The site on this target, a DUF2141 domain-containing protein from Bacteroidota, mixes greasy side chains with charged ones. Phenylalanines on its strands lie among loops carrying leucine, lysine and glutamate, so a binder has to cover nonpolar surface while accommodating the charges and backbone groups beside it. All structures here are computed, and so is every judgment that a change strengthens, weakens or maintains binding.

Target sequence: MLTISYAHAQETQINITGIKSVKGKIVLSLFKNSQAFDKEQPYKSFVFDKNDLVNGALTVTIKVETGTYGIALLDDENSNGKMDKSFIGIPKEGFGFSDFYLEKLKKPAFDDFKVDLKAAHNKVAIRVKYL

Starting binder, a helical minibinder of 85 residues: DELEEEIIYLFMRELPRVIMKGVKEPEEYSGEEEFLKFAVRRFVRQAAKKGVSRRDALRIGLKYMRRKGNPMFNDVIRVVERMLQ

Predicted starting complex, target first:
Amino acid sequence: MLTISYAHAQETQINITGIKSVKGKIVLSLFKNSQAFDKEQPYKSFVFDKNDLVNGALTVTIKVETGTYGIALLDDENSNGKMDKSFIGIPKEGFGFSDFYLEKLKKPAFDDFKVDLKAAHNKVAIRVKYL
Amino acid sequence: DELEEEIIYLFMRELPRVIMKGVKEPEEYSGEEEFLKFAVRRFVRQAAKKGVSRRDALRIGLKYMRRKGNPMFNDVIRVVERMLQ
């Protein structure tokens, strides 16, 4: 008798900090491996408003199967995926990575920010950085 | 100066975008510094479309990065300084 197993989507709590603006939306992109991340081919993306923002912090929940993922965050202040040029010339898009705070201006490796999402009680932290 | 501010905007949009996306051309396989040079050259090409010379674009970007004092720019500063020599 052949037994077939399949992965079930599990809740993951994403604790986001360092958000500087109530404008726009937060975009989370999940990558399953290094190749997907290098090619910008997310497995799933999630979009959240900032209505519950408190002291630069926001907690959101995503549902995704157990496994290893890299989670990248974009603070999309203009809510249409494009930088807003209306301020005197300097854009302020924020970014972050799961359980990893980028210290140098370089693309991180998938292994730097990969996280293992398990059957229950997954918590991930993302600190937003602005340039 | 309105043109200088446009170049700073272009610098702040294009350079981090290229670096953070990791878009690569074949010539960038030789290491991290060569990739940073690639990203800076893209910025320079965009500045040229606005009538700004390579040297002036590099000087504007360097002046901005030094004024900001953000350590995340340290490697880019070194690359731009070398390109101006």

Each round tests a binder substitution against the reference, the best design so far, which is initially the starting sequence.

The first round is M20L, in helix 1, where Met20 rests on the target's Phe95 and Phe97. The variant is predicted to be affinity-neutral and is not kept. Leucine reaches both rings, suggesting that it can do methionine's nonpolar job.

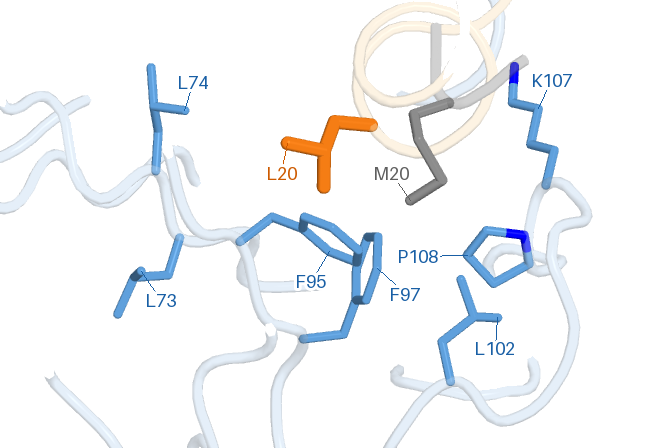
M20L near target Phe95 and Phe97, with the old side chain gray, the new one orange and target residues blue. The close-ups each come from a single predicted structure, whose polar contacts are dashed; the description keeps to bonds found in a majority of the models.

I19E replaces the neighboring isoleucine, which lies against target Leu105 and Lys106. The interface is expected to become much weaker. No reliable pose emerges, plausibly because a carboxylate is costly to bury against leucine, even with a lysine nearby.

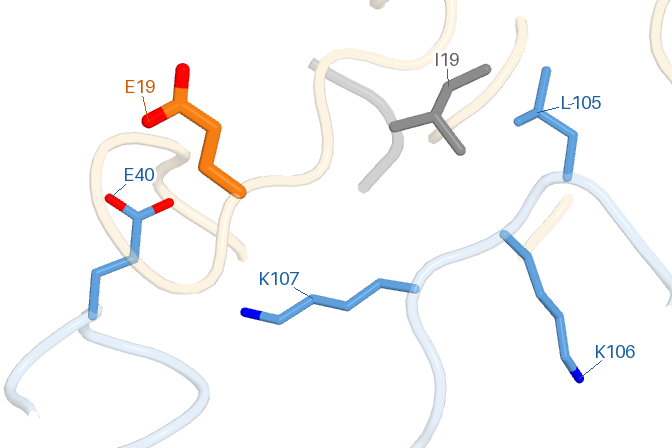
I19E overlaid on the earlier pose, near target Leu105 and Lys106.

In helix 4, V76I enlarges a valine that only grazes target Leu105. The modelled complex seems about as tightly bound, and the reference stands. Isoleucine packs against Leu105, but binder Met72 loses target Leu102 and Glu103, so gains and losses may cancel.

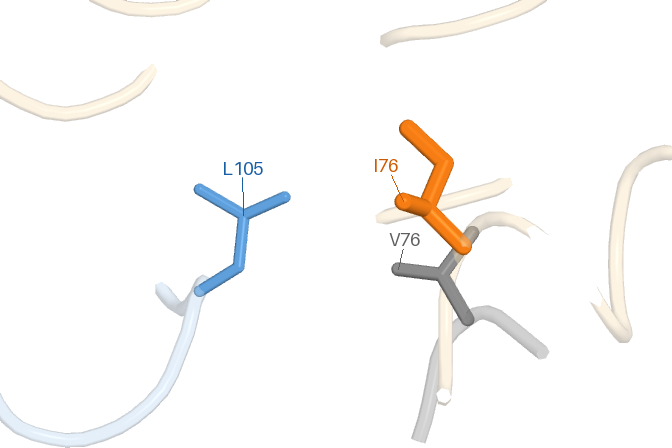
V76I beside target Leu105.

P16H changes a helix 1 proline that touches target Leu131. With it installed, the binder is predicted to be far superior and becomes the reference. Histidine keeps Leu131, packs on target Glu93 and hydrogen-bonds to its backbone. The pose shifts: binder Val18 gains target Leu105 and a backbone-to-backbone hydrogen bond with target Lys107, while binder Ile19 reaches target Phe95. The new polar anchor probably helps, as may relieving the helix of a proline.

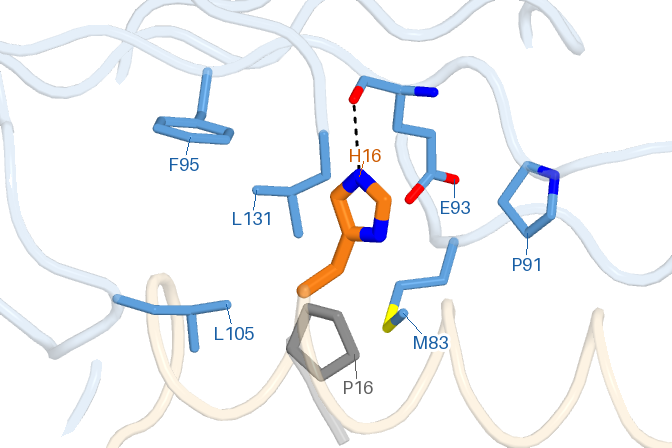
P16H among target Pro91, Glu93, Phe95 and Leu131.

V76T puts a hydroxyl on the side chain that skims target Leu105. The computed effect is to reduce affinity. Threonine's contact is just as marginal; since isoleucine was tolerated, the likely cost is added polarity or poorer helix formation.

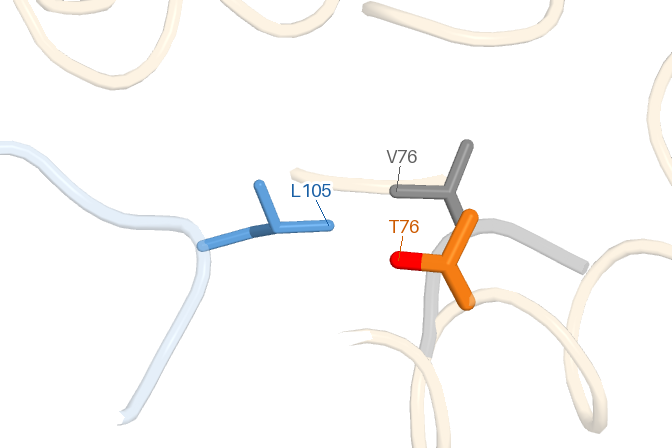
V76T next to target Leu105.

E32K reverses the charge of a binder loop residue that paired with target Lys104 at the start but has no stable partner in the reference. The interface is predicted to weaken. Lysine finds no partner either, so direct contacts do not explain this, though longer-range repulsion from Lys104 is possible.

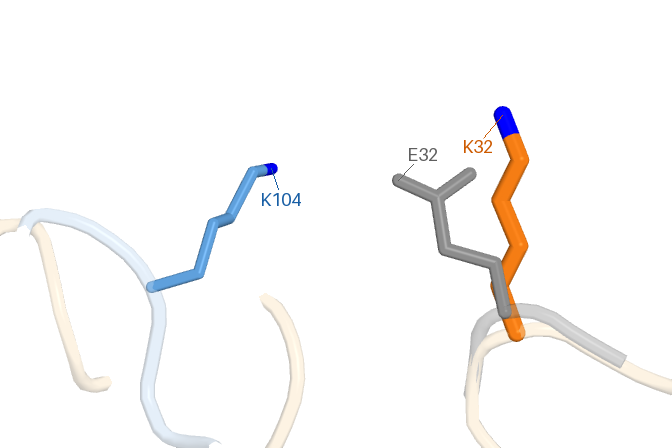
E32K and target Lys104.

G22K adds a side chain in the loop after helix 1, where Gly22 brushes target Lys107. The modelled complex seems much more loosely bound. Lysine makes a salt bridge and a backbone hydrogen bond with target Glu40, but the pose moves and binder Val18 loses both Leu105 and its backbone bond to Lys107. The new ion pair apparently cannot repay that disruption.

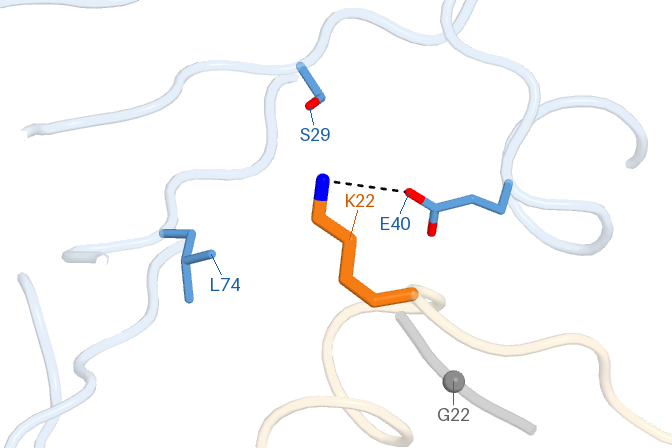
G22K near target Glu40 and Leu74, with the old binder overlaid on the new pose.

L15W enlarges a helix 1 residue lying on target Leu105. The binder is expected to prove roughly equivalent, and the substitution is left behind. Tryptophan keeps that contact. Binder Ile8 and Met12 gain target Ile90, while binder Asn70 loses its hydrogen bond to target Tyr130, which looks like an even trade.

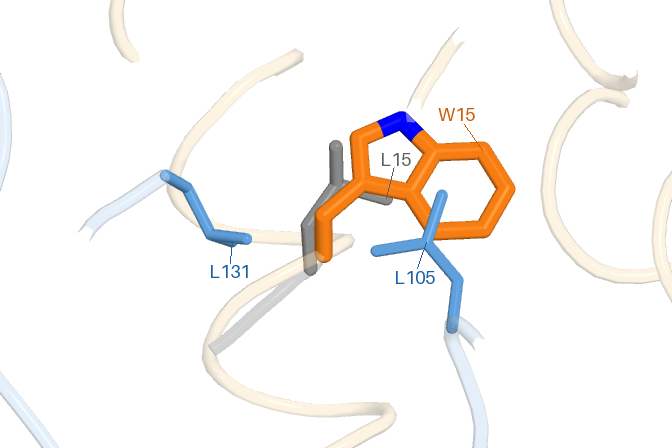
L15W with target Leu105 and Leu131.

N70V removes the loop amide that hydrogen-bonds to the backbone of target Tyr130. This is predicted to be an affinity-reducing change. Valine makes no lasting contact, and binder Met72 loses target Leu131. The amide may help position this part of the binder.

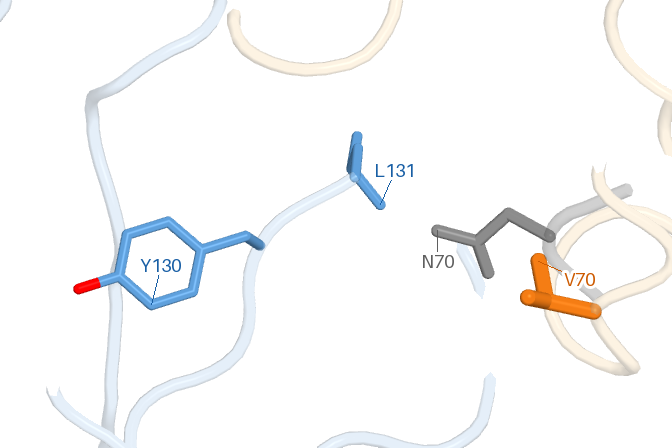
N70V near target Tyr130 and Leu131.

I19L rearranges a side chain that now nestles among target Phe95, Phe97, Leu102, Leu105 and Leu131. The computed interface becomes much weaker. Leucine picks up target Lys106 but loses Phe97 and Leu102, suggesting that this cluster selects for shape as well as greasiness.

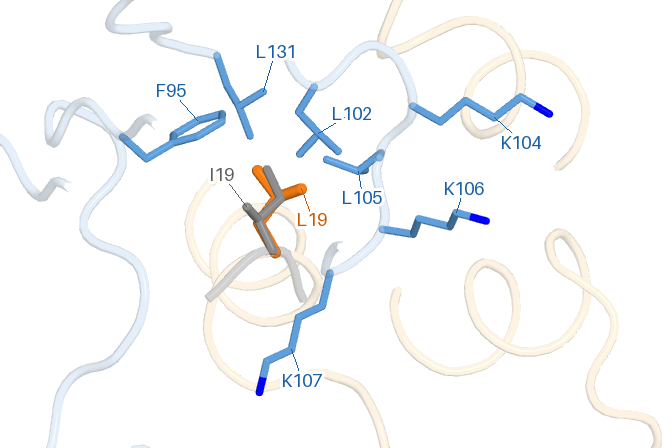
I19L among target Phe95, Leu102, Leu105, Lys106 and Leu131.

I19P replaces the same isoleucine in that nonpolar cluster. The complex is predicted to be far more loosely bound. It has no dependable pose; proline probably fills the space poorly and distorts the helix.

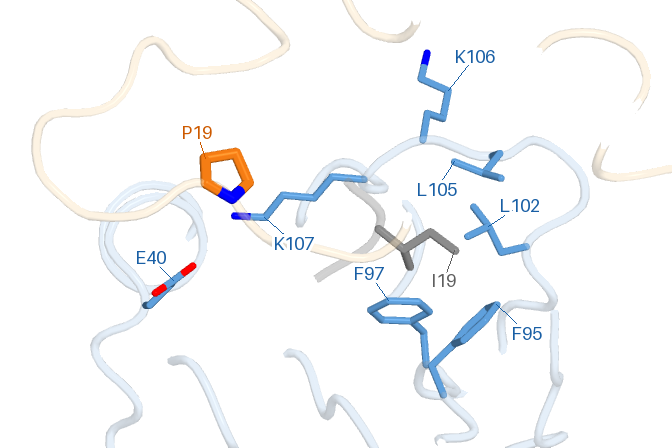
I19P overlaid on the earlier pose, near target Phe95, Phe97, Leu102 and Leu105.

M20F alters a methionine that, since the pose shifted with His16, only lightly touches target Glu40, Phe95 and Lys107. The predicted result is an equivalent binder, so Met20 stays. Phenylalanine packs on Phe95 and its backbone hydrogen-bonds to Lys107. Together with M20L, this suggests a position that accepts varied nonpolar shapes.

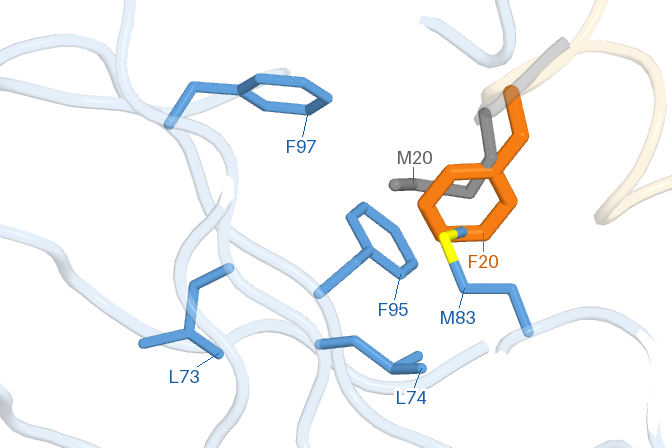
M20F near target Phe95 and Phe97.

M72W changes the helix 4 methionine that spans target Leu102, Glu103, Lys104, Leu105, Lys129 and Leu131. The variant is computed to reduce affinity sharply. The model cannot place it with confidence, perhaps because a broad, rigid indole cannot follow a surface that a slim, flexible chain fits.

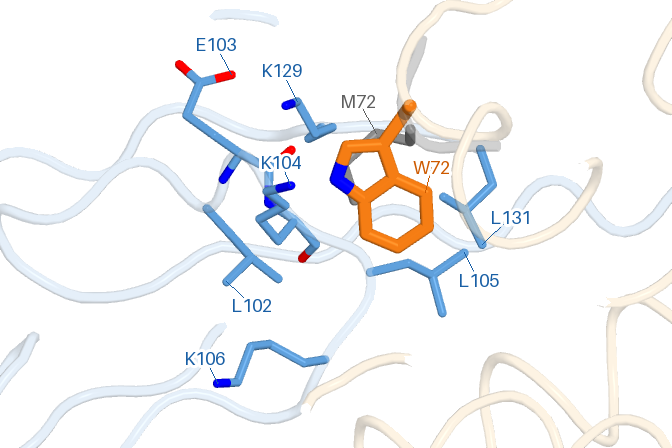
M72W overlaid on the earlier pose, near target Leu102, Lys104, Leu105 and Leu131.

G22Q tries a neutral side chain at the glycine that skirts target Lys107. The interface is expected to weaken greatly. Glutamine contacts target Glu40 and bonds to it through the backbone, but the pose moves again: binder Leu15 and Val18 leave target Leu105, and binder His16 leaves target Leu131. Lysine behaved similarly, which points to a need for glycine's small size or backbone freedom.

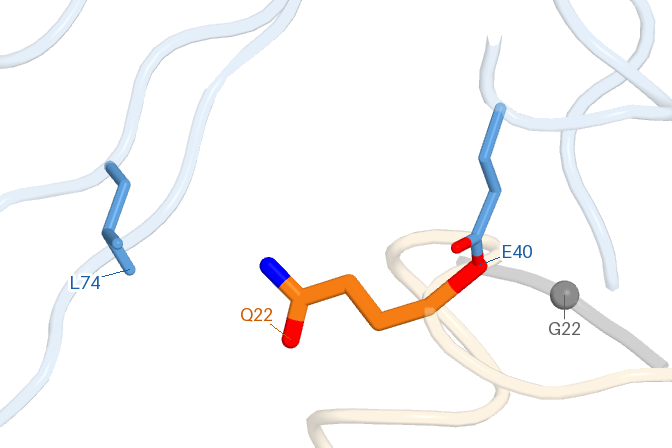
G22Q near target Glu40 and Leu74, with the old binder overlaid on the new pose.

K21V, at the end of helix 1, replaces a lysine that packs against target Glu40 and forms a salt bridge with it. The modelled complex seems more tightly bound, and this variant, P16H+K21V, becomes the reference. Valine still touches Glu40, and its backbone hydrogen-bonds to target Lys107. That bond may be worth more than the salt bridge, and removing a positive charge near Lys107 could also help.

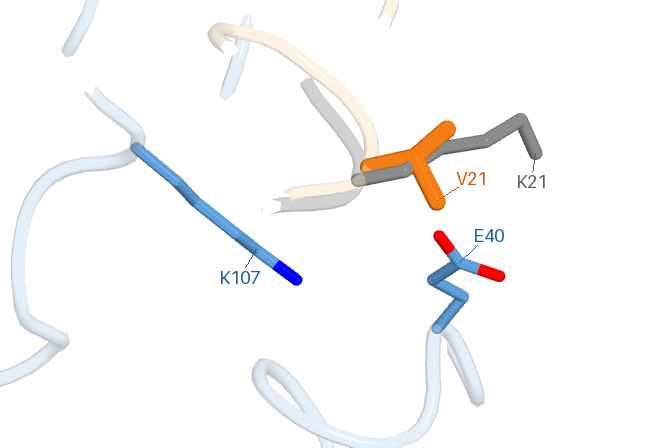
K21V with target Glu40 and Lys107.

N70M returns to the asparagine bonded to the backbone of target Tyr130. The binder is predicted to be inferior. Methionine packs on target Leu131 but gives up the hydrogen bond. With valine also falling short, nonpolar side chains appear to be poor replacements for this amide.

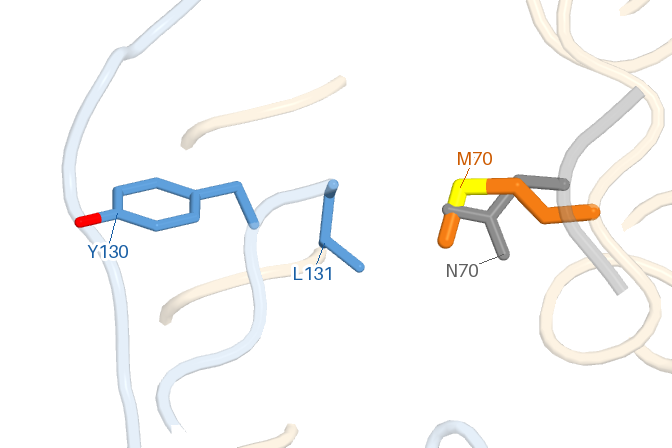
N70M beside target Tyr130 and Leu131.

D75Y replaces the helix 4 aspartate paired with target Lys104. The predicted reduction in affinity is large. Tyrosine has no consistent target contact, and binder Phe35 loses target Lys106. Binder Glu32 now pairs with Lys104, but apparently cannot stand in for the aspartate.

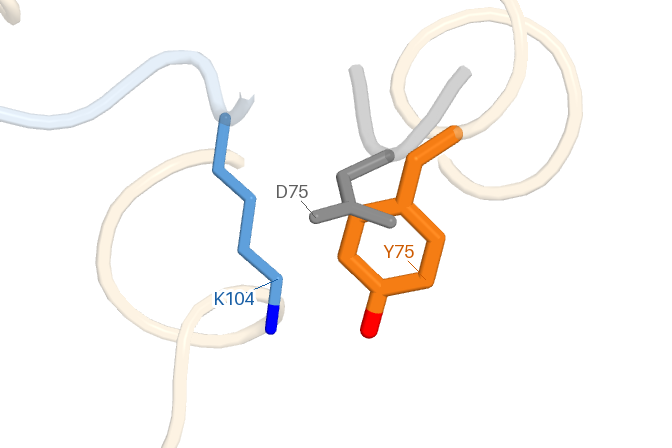
D75Y and target Lys104.

I19L is tested again with Val21 present, and Ile19 still contacts target Phe95, Phe97, Leu102, Leu105 and Leu131. The computed interface becomes weaker, though by less than before. Leucine holds Leu102 this time but again trades Phe97 for Lys106, and binder Val18 loses its backbone bond to target Lys107. Isoleucine's branching seems to suit the cluster in both backgrounds.

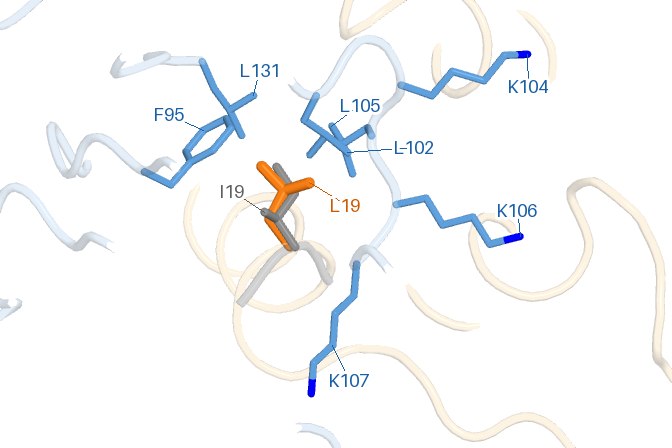
I19L in the Val21 background, among target Phe95, Leu102, Leu105, Lys107 and Leu131.

The best design overall is P16H+K21V, which has a confidently modelled interface and is predicted to bind far better than the starting binder.

Final sequence: DELEEEIIYLFMRELHRVIMVGVKEPEEYSGEEEFLKFAVRRFVRQAAKKGVSRRDALRIGLKYMRRKGNPMFNDVIRVVERMLQ

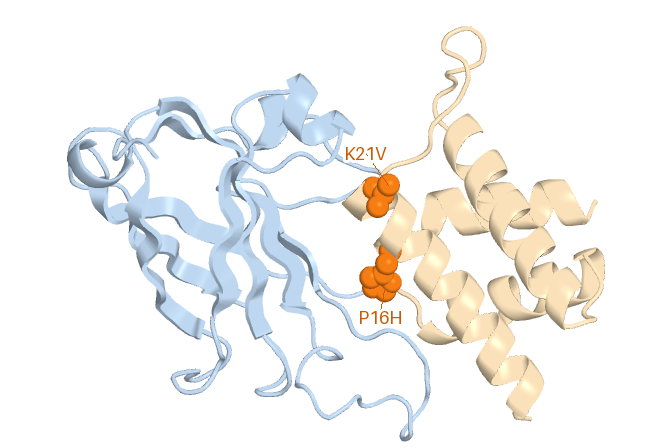
The whole final complex, with the target pale blue, the binder pale orange and the side chains that differ from the start as orange spheres.

Against this target, the predictions favor a closely fitted nonpolar core. Binder position 19 calls for isoleucine and position 72 for a slender chain such as methionine, together covering target Phe95, Phe97, Leu102, Leu105 and Leu131. Around the core, they favor binder His16 and Asn70 bonding to the backbones of target Glu93 and Tyr130, and binder Asp75 pairing with target Lys104. At the end of helix 1, valine at 21 and glycine at 22 go with backbone hydrogen bonds from binder Val18 and Val21 to target Lys107.

Binder positions 15, 20 and 76 accept the other nonpolar side chains tried, without predicted gain. The predictions argue against glutamate, proline or even leucine at 19, bulky rings at 72 or 75, long side chains at 22, nonpolar replacements at 70, threonine at 76 and lysine at 32. They also disfavor gaining a contact with target Glu40 at the price of the packing on Leu105.